Designing a Minibinder for a BEN Domain

The surface this binder covers is mostly helical, with a little loop at one end. It belongs to a BEN domain-containing protein from Actinopteri, a group of ray-finned fishes, and our 76-residue minibinder lays its first helix along it. Every structure and outcome here is computed, by modelling an interface and judging it, and none is measured.

The target sequence: MVEVYKGSNVYSEGMVWKAAIQANSATAMARTLLLGVFDMDTLLRSNLRGGKSKRANYADQKEGLDPLKLDAIYSATMKKFPNAKRGQIGVGINSKLSEIRFRYRKAKREKGCDIFC

The starting binder: MKELKATLNELHTAYDGATGKTYDIQDEVLDYEENGTGLELAAKLEKVLAVLKNIKATLKSLIKEYEERIAEAKAQ

Predicted structure:
Amino acid sequence: MVEVYKGSNVYSEGMVWKAAIQANSATAMARTLLLGVFDMDTLLRSNLRGGKSKRANYADQKEGLDPLKLDAIYSATMKKFPNAKRGQIGVGINSKLSEIRFRYRKAKREKGCDIFC
Amino acid sequence: MKELKATLNELHTAYDGATGKTYDIQDEVLDYEENGTGLELAAKLEKVLAVLKNIKATLKSLIKEYEERIAEAKAQ
């Protein structure tokens, strides 16, 4: 485990941290750190701030991610990419959350019988 | 150089935003298909996905162009 920003008490899995510091853009770094800082169950049920989806049946069910962990990701990312704005980093984080949820849902649907999972 | 890097950041942000929207729309299509209602709307959303794919291809091309321009500026 590696502390992602000094004094934050927020840690990433070490292999994920190594990949994150080699990212070529702020949004890529933030998306990678997201995977090292949060567990998958948290990521699947969350969006950046909590709130609505355009889907009628889930508009109110999403939770916001822990803001202390998010602040550490923002700080670590802006340290390496000082020209990146928080709003730009947030777009990358939200995009990764959307990807994770879709991939999980699609994989679950394609494995309609989970005998092999 | 500062302007080139700022534009590159904006292009990456736009590309990632379009990617996230693509996944959100694909989720909505699955919802309509599973419910057995809104299949006509699901078909319209598939056309929106095709437009998003074209937009992402253009953004990826511009990202590559600006990366090359930044590399050229560093070589001077």
């Amino acid at each position: 485990m590696v502390e992602v920003y000094k004094g934050s008490n927020v840690y990433s899995e070490g292999m994920v941290w190594k990949a994150a510091i080699q990212a070529n853009s702020a949004t890529a770094m933030a998306r990678t750190l997201l995977l090292g800082v949060f567990d998958m169950d948290t990521l699947l049920r969350s969006n950046l701030r909590g709130g609505k989806s355009k889907r009628a049946n889930y508009a109110d069910q999403k939770e916001g991610l822990d803001p202390l962990k998010l602040d550490a990701i923002y700080s670590a990312t802006m340290k390496k990419f000082p020209n990146a704005k928080r709003g730009q980093i947030g777009v990358g984080i939200n995009s990764k959350l959307s990807e994770i949820r879709f991939r999980y849902r699609k994989a679950k649907r394609e494995k309609g019988c989970d005998i092999f999972c | 150089m500062k302007e080139l890097k700022a534009t590159l950041n904006e292009l990456h942000t736009a590309y990632d935003g379009a990617t996230g929207k693509t996944y959100d729309i694909q989720d909505e299509v699955l919802d309509y298909e599973e419910n057995g209602t809104g299949l006509e709307l699901a078909a319209k959303l598939e056309k929106v996905l095709a437009v998003l794919k074209n937009i992402k291809a253009t953004l990826k091309s511009l990202i590559k162009e600006y990366e090359e321009r930044i590399a050229e500026a560093k070589a001077q």

At the outset, binder His12, Thr13 and Asp16 meet the region around target Ser25, Arg31 and Gln88. Farther along, the binder follows the target from Ser95 to Arg109. Each round edits the running best, and every edited position lies in the binder's first helix.

In round one, if you change asparagine 9 to glycine, predicted binding goes down. Binder Asn9 grazes target Asn83, Ala84 and Gln88, while glycine keeps only a faint touch on Gln88. Those contacts are light, so the cost may also reflect glycine's tendency to loosen a helix.

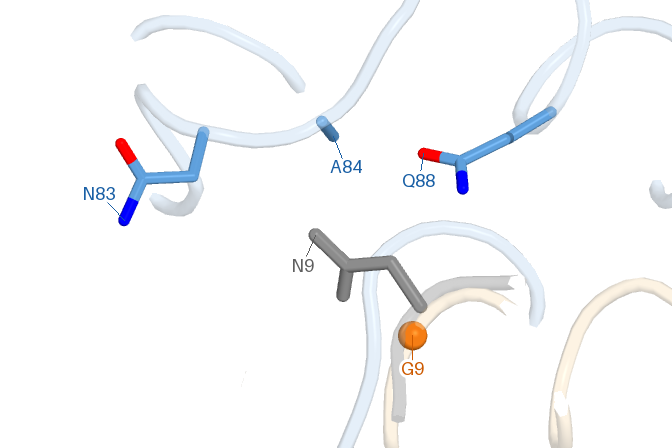
Asparagine 9 to glycine, with the old side chain gray, the new orange, and target Asn83, Ala84 and Gln88 blue. Each close-up shows one of several predicted models, with close polar atoms joined by dashes; the text follows the consensus of the predictions, so the two can differ.

Round two assesses tyrosine 23 to phenylalanine, glutamate 28 to alanine, leucine 30 to methionine and glutamate 34 to lysine; the binder is predicted to outperform the running best. Its Phe23 still rests against target Ser98, Glu99 and Phe102, but lacks tyrosine's hydrogen bond to target Arg103. Its Met30 keeps leucine's contacts with target Phe102, Arg105 and Arg109 and adds Lys106.

Position 28 lets go of target Arg55, and position 34 loses its salt bridge to target Arg105. Binder Asp27 trades a backbone hydrogen bond with that arginine for a salt bridge to target Arg101. No single edit can take the credit, and all four carry forward.

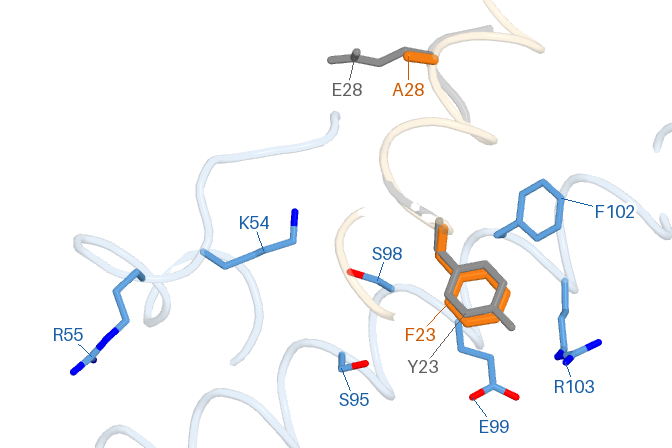
Tyrosine 23 to phenylalanine and glutamate 28 to alanine, with target Arg55, Ser98, Glu99, Phe102 and Arg103.

Round three combines threonine 13 to tyrosine, aspartate 27 to histidine, aspartate 31 to glutamate and glutamate 33 to tyrosine. If these go ahead, the running best is expected to remain much the better binder. The original acids pair with target Arg101, Arg105 and Arg109, and the threonine sits against target Gln88 and Val91. The variant cannot be placed reliably, so lost charge and added bulk are only suspects.

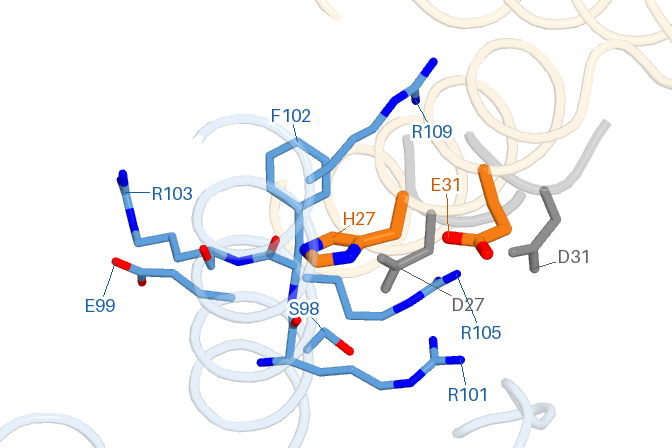
Aspartate 27 to histidine and aspartate 31 to glutamate, overlaid near target Arg101, Arg105 and Arg109.

In round four, the methionine 30 to glutamate variant is predicted to bind more strongly. Glutamate gives up packing against target Arg105 but still lies along Phe102, Lys106 and Arg109, now forming salt bridges with the latter two. An acid on a short carbon stem seems well suited to a ring flanked by positive charges. Target Arg109 also exchanges binder Glu33 for binder Asp27 and Asp31, and its backbone gains a hydrogen bond from binder Lys34. This edit carries forward.

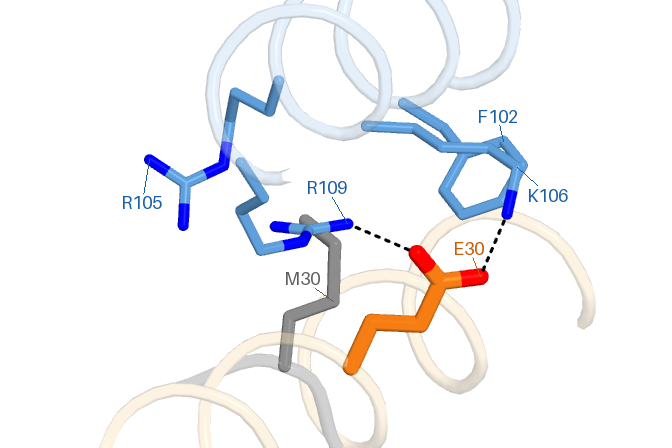
Methionine 30 to glutamate, with target Phe102, Arg105, Lys106 and Arg109.

If you change phenylalanine 23 to leucine, as round five does, modelled binding falls sharply. The ring lies across target Ser98, Glu99 and Phe102, whereas the leucine variant finds no dependable position. Being hydrophobic is apparently not enough, and the broad, flat face may matter.

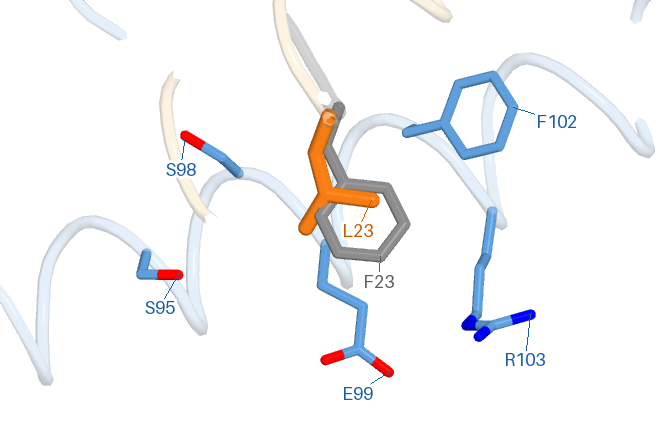
Phenylalanine 23 to leucine, overlaid near target Ser98, Glu99 and Phe102.

Round six assesses glutamate 10 to arginine; the binder is predicted to perform like the running best. Either side chain only brushes target Gln88, which probably explains why reversing the charge matters so little. The edit is not kept.

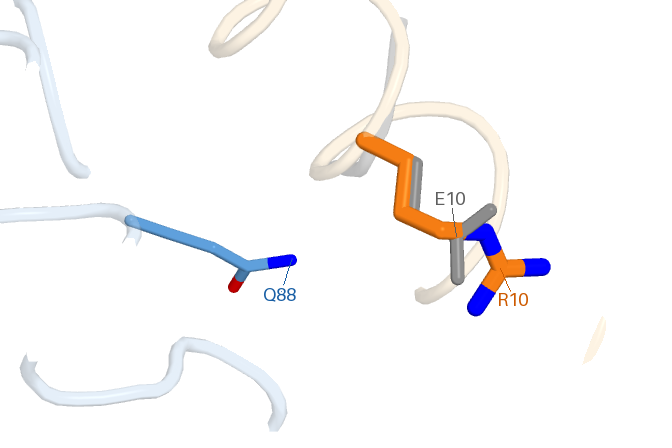
Glutamate 10 to arginine, with target Gln88.

If aspartate 31 to tryptophan goes ahead in round seven, the running best is expected to be the better binder by far. The aspartate forms salt bridges with target Arg105 and Arg109. A bulky, neutral ring cannot supply those, a likely cause, though the variant's placement is uncertain.

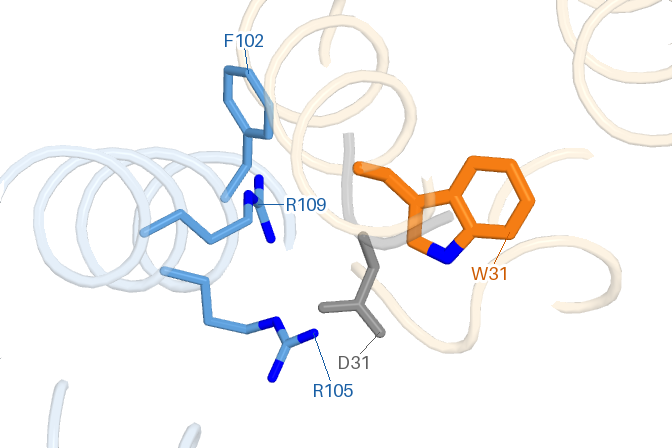
Aspartate 31 to tryptophan, overlaid near target Phe102, Arg105 and Arg109.

Round eight's variant, glutamate 30 to arginine, is predicted to bind far less strongly. No trustworthy arrangement emerges, but a positive side chain would presumably repel target Lys106 and Arg109, which glutamate attracts.

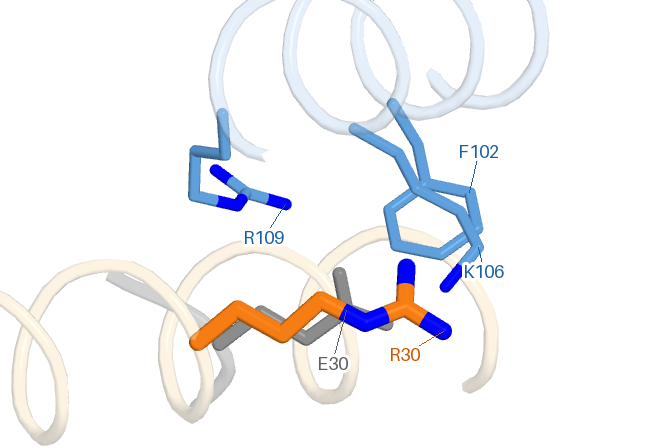
Glutamate 30 to arginine, overlaid near target Phe102, Lys106 and Arg109.

In round nine, change threonine 19 to valine and computed binding drops steeply. The edit swaps a hydroxyl for a methyl group, and both residues merely skim target Ser95. The contacts do not explain this loss.

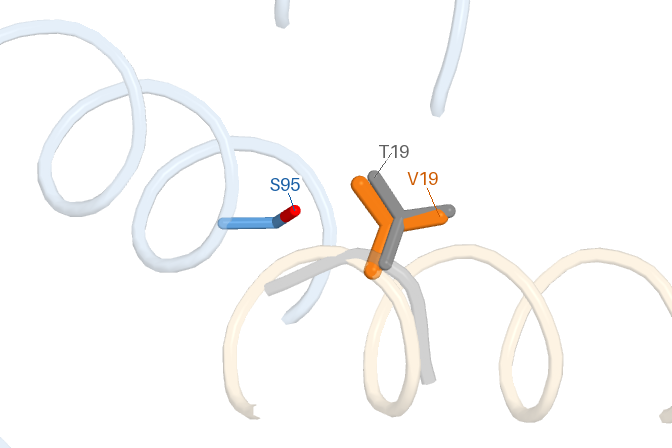
Threonine 19 to valine, with target Ser95.

Round ten tests phenylalanine 23 to tyrosine; the binder is predicted to underperform the running best. Both rings cover target Ser98, Glu99 and Phe102, but the starting design's hydrogen bond to target Arg103 does not return. Perhaps the hydroxyl sheds water without finding a partner. This isolates one edit from round two and favors phenylalanine in the present setting.

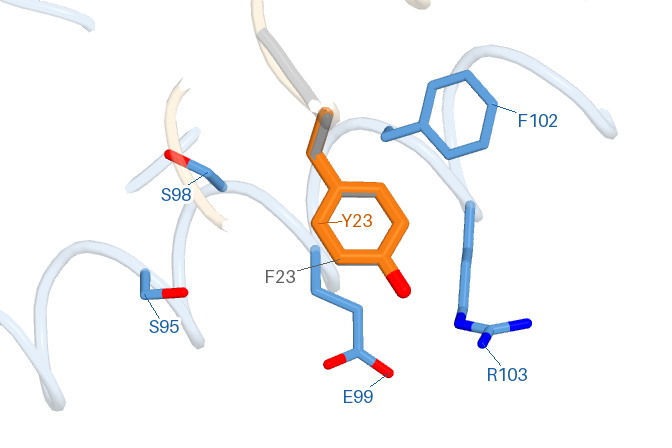
Phenylalanine 23 to tyrosine, with target Ser98, Glu99, Phe102 and Arg103.

Should glutamate 30 to lysine go ahead in round eleven, the running best keeps a wide lead in predicted binding. The binder shifts, and its lysine finds no lasting partner to replace target Lys106 and Arg109. As with arginine, like charges probably work against it.

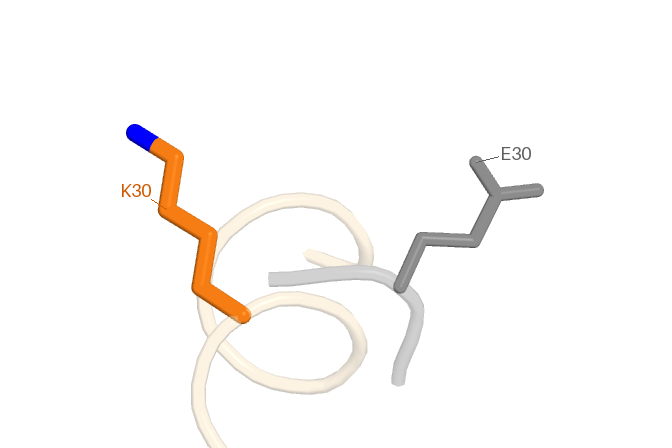
Glutamate 30 to lysine, with the old binder laid onto the new pose.

Round twelve brings glutamate 10 to aspartate, glutamine 26 to glutamate, glutamate 30 to histidine and aspartate 31 to leucine, a variant expected to bind much less strongly. The binder sits differently, with positions 10 and 31 out of steady contact. Position 26 leaves target Phe102 and grazes Arg103, while binder His30 leans on target Lys106. Losing the salt bridges from positions 30 and 31 plausibly contributes, though the edits cannot be separated.

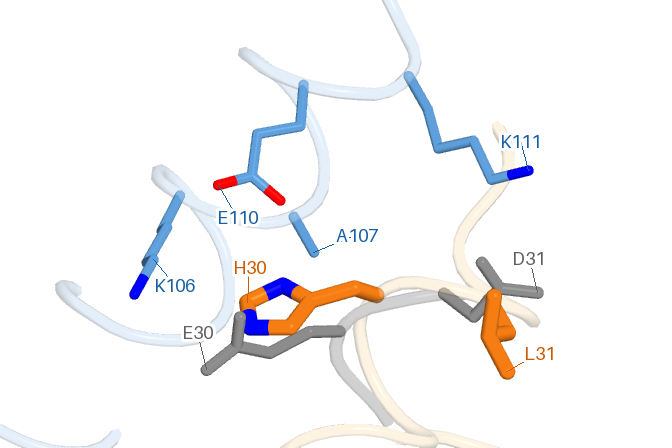
Glutamate 30 to histidine and aspartate 31 to leucine, overlaid near target Lys106, Ala107, Glu110 and Lys111.

In round thirteen, if you change asparagine 9 to serine, aspartate 16 to glutamine, aspartate 27 to glutamate and aspartate 31 to tyrosine, predicted binding goes far down. Binder Asp16 ordinarily pairs with target Arg31 and hydrogen bonds with target Thr27 and Ser95. In the repositioned variant, positions 9, 16 and 31 hold nothing steadily, and position 27 leaves target Phe102, Arg105 and Arg109 for Met15. Disturbing both ends of the interface may be too much.

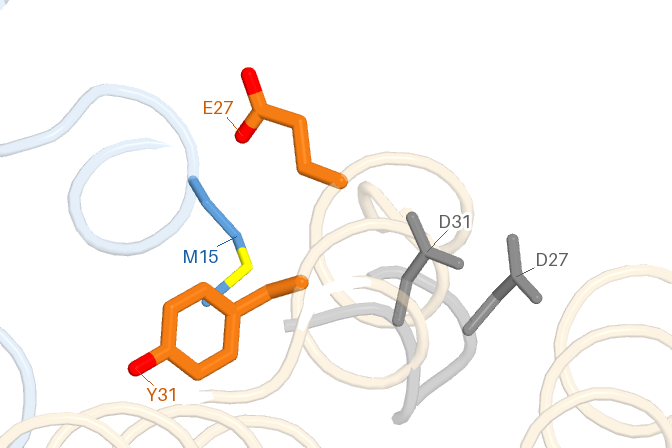
Aspartate 27 to glutamate and aspartate 31 to tyrosine, overlaid near target Met15.

Round fourteen assesses glutamate 30 to glutamine; the modelled binder falls far short of the running best, with no reliable placement. Glutamine has nearly glutamate's shape but cannot form salt bridges with target Lys106 and Arg109. That suggests the negative charge itself matters.

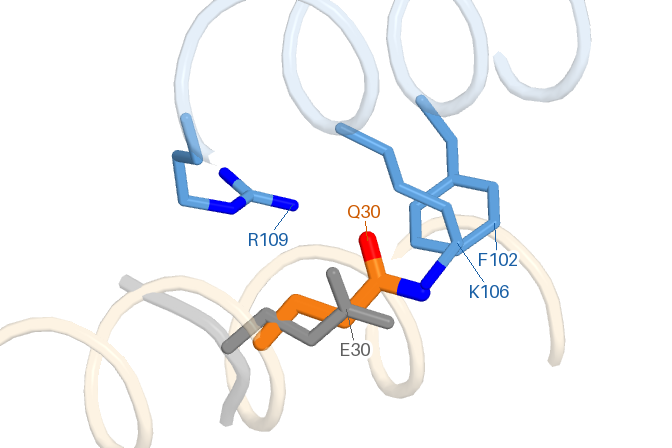
Glutamate 30 to glutamine, overlaid near target Phe102, Lys106 and Arg109.

If threonine 13 to histidine goes ahead in round fifteen, the running best is expected to stay much the stronger binder. Threonine tucks against target Gln88 and Val91. A ring may be too large there, although the variant's structure is too uncertain to confirm it.

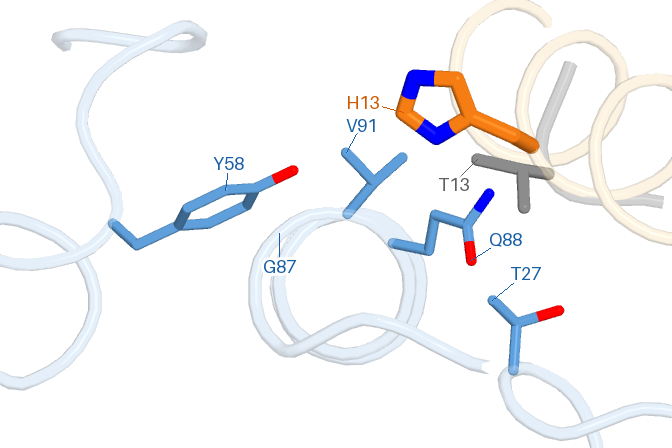
Threonine 13 to histidine, with target Thr27, Gln88 and Val91.

Round sixteen's variant has asparagine 9 to tryptophan, glycine 20 to histidine, phenylalanine 23 to asparagine and glutamate 30 to serine, and is predicted to bind far more weakly. The binder moves, and none of the new residues keeps a stable contact. Gone are the aromatic packing at 23, the salt bridges at 30 and binder Gly20's backbone hydrogen bond with target Ser95, any of which could contribute.

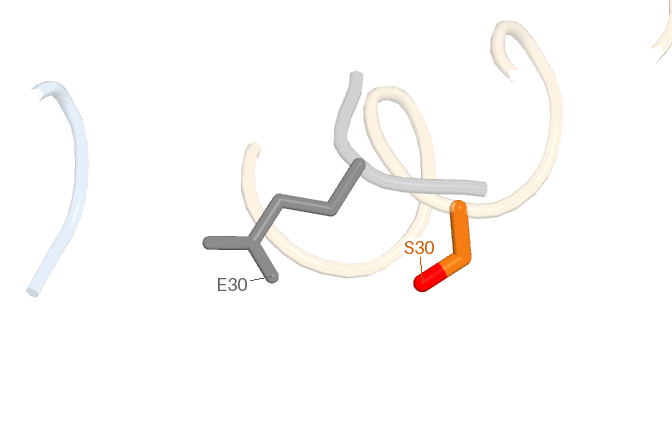
Glutamate 30 to serine, with the old binder laid onto the new pose.

In round seventeen, change glutamate 10 to aspartate, phenylalanine 23 to lysine, glutamine 26 to tyrosine and glutamate 30 to aspartate, and computed binding falls heavily. The original residues at 23, 26 and 30 all touch target Phe102, so the fit around that ring may suffer. With several edits and no dependable structure, we cannot judge the shorter acid at 30 alone.

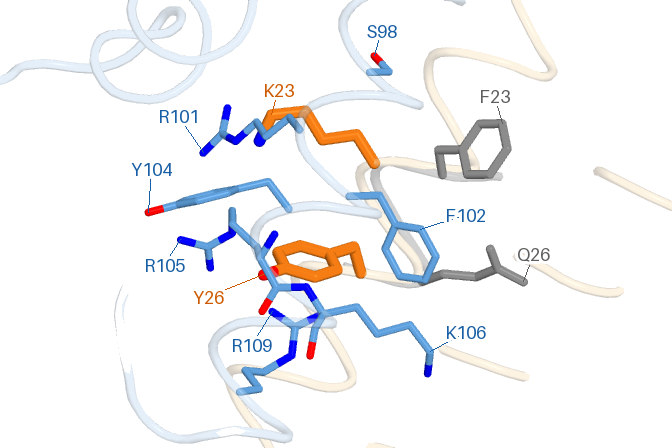
Phenylalanine 23 to lysine and glutamine 26 to tyrosine, overlaid near target Ser98, Phe102 and Arg105.

Round eighteen tests glutamate 10 to arginine, threonine 13 to alanine, glutamine 26 to alanine and glutamate 30 to phenylalanine; the binder is predicted to trail the running best by a long way. It relocates, with positions 10, 13 and 26 disengaged. Its Phe30 lies against target Thr27, Arg31 and Gly92 and makes a backbone hydrogen bond with target Ser25. These contacts apparently cannot replace the lost packing and salt bridges.

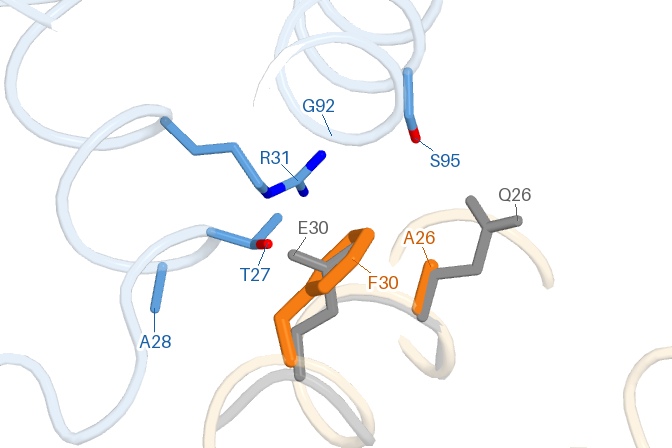
Glutamate 30 to phenylalanine and glutamine 26 to alanine, overlaid near target Thr27, Arg31 and Gly92.

The overall best is therefore the design from round four, predicted to bind far better than the start, with a confidently modelled interface. It carries tyrosine 23 to phenylalanine, glutamate 28 to alanine, leucine 30 to glutamate and glutamate 34 to lysine.

Its sequence: MKELKATLNELHTAYDGATGKTFDIQDAVEDYEKNGTGLELAAKLEKVLAVLKNIKATLKSLIKEYEERIAEAKAQ

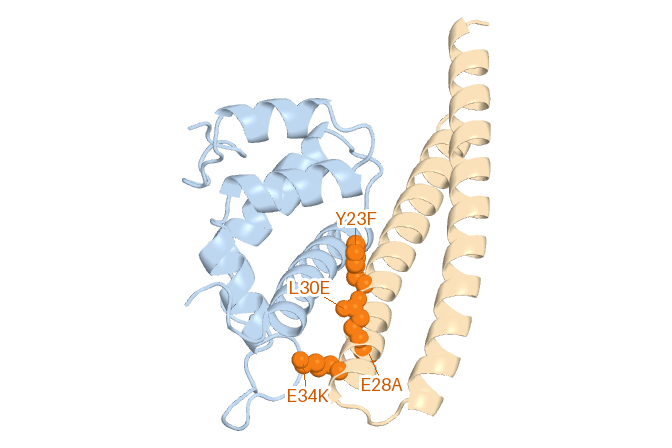
The whole complex, with the target pale blue, the binder pale orange and side chains changed from the start as orange spheres.

So what does this target want? The predictions favor acids facing target Arg105, Lys106 and Arg109: binder Glu30 and Asp31, each supported by single edits, alongside Asp27. They favor phenylalanine at binder position 23, against target Ser98, Glu99 and Phe102, and a compact threonine at 13, against target Gln88 and Val91. Binder Asp16, Gly20 and Gln26 also look worth keeping, though, like Asp27, they are never edited alone.

Binder position 10 tolerates a charge reversal. The predictions disfavor glycine at 9, histidine at 13, valine at 19, leucine or tyrosine at 23, a bulky neutral residue at 31 and, most consistently, a neutral or positive side chain at 30.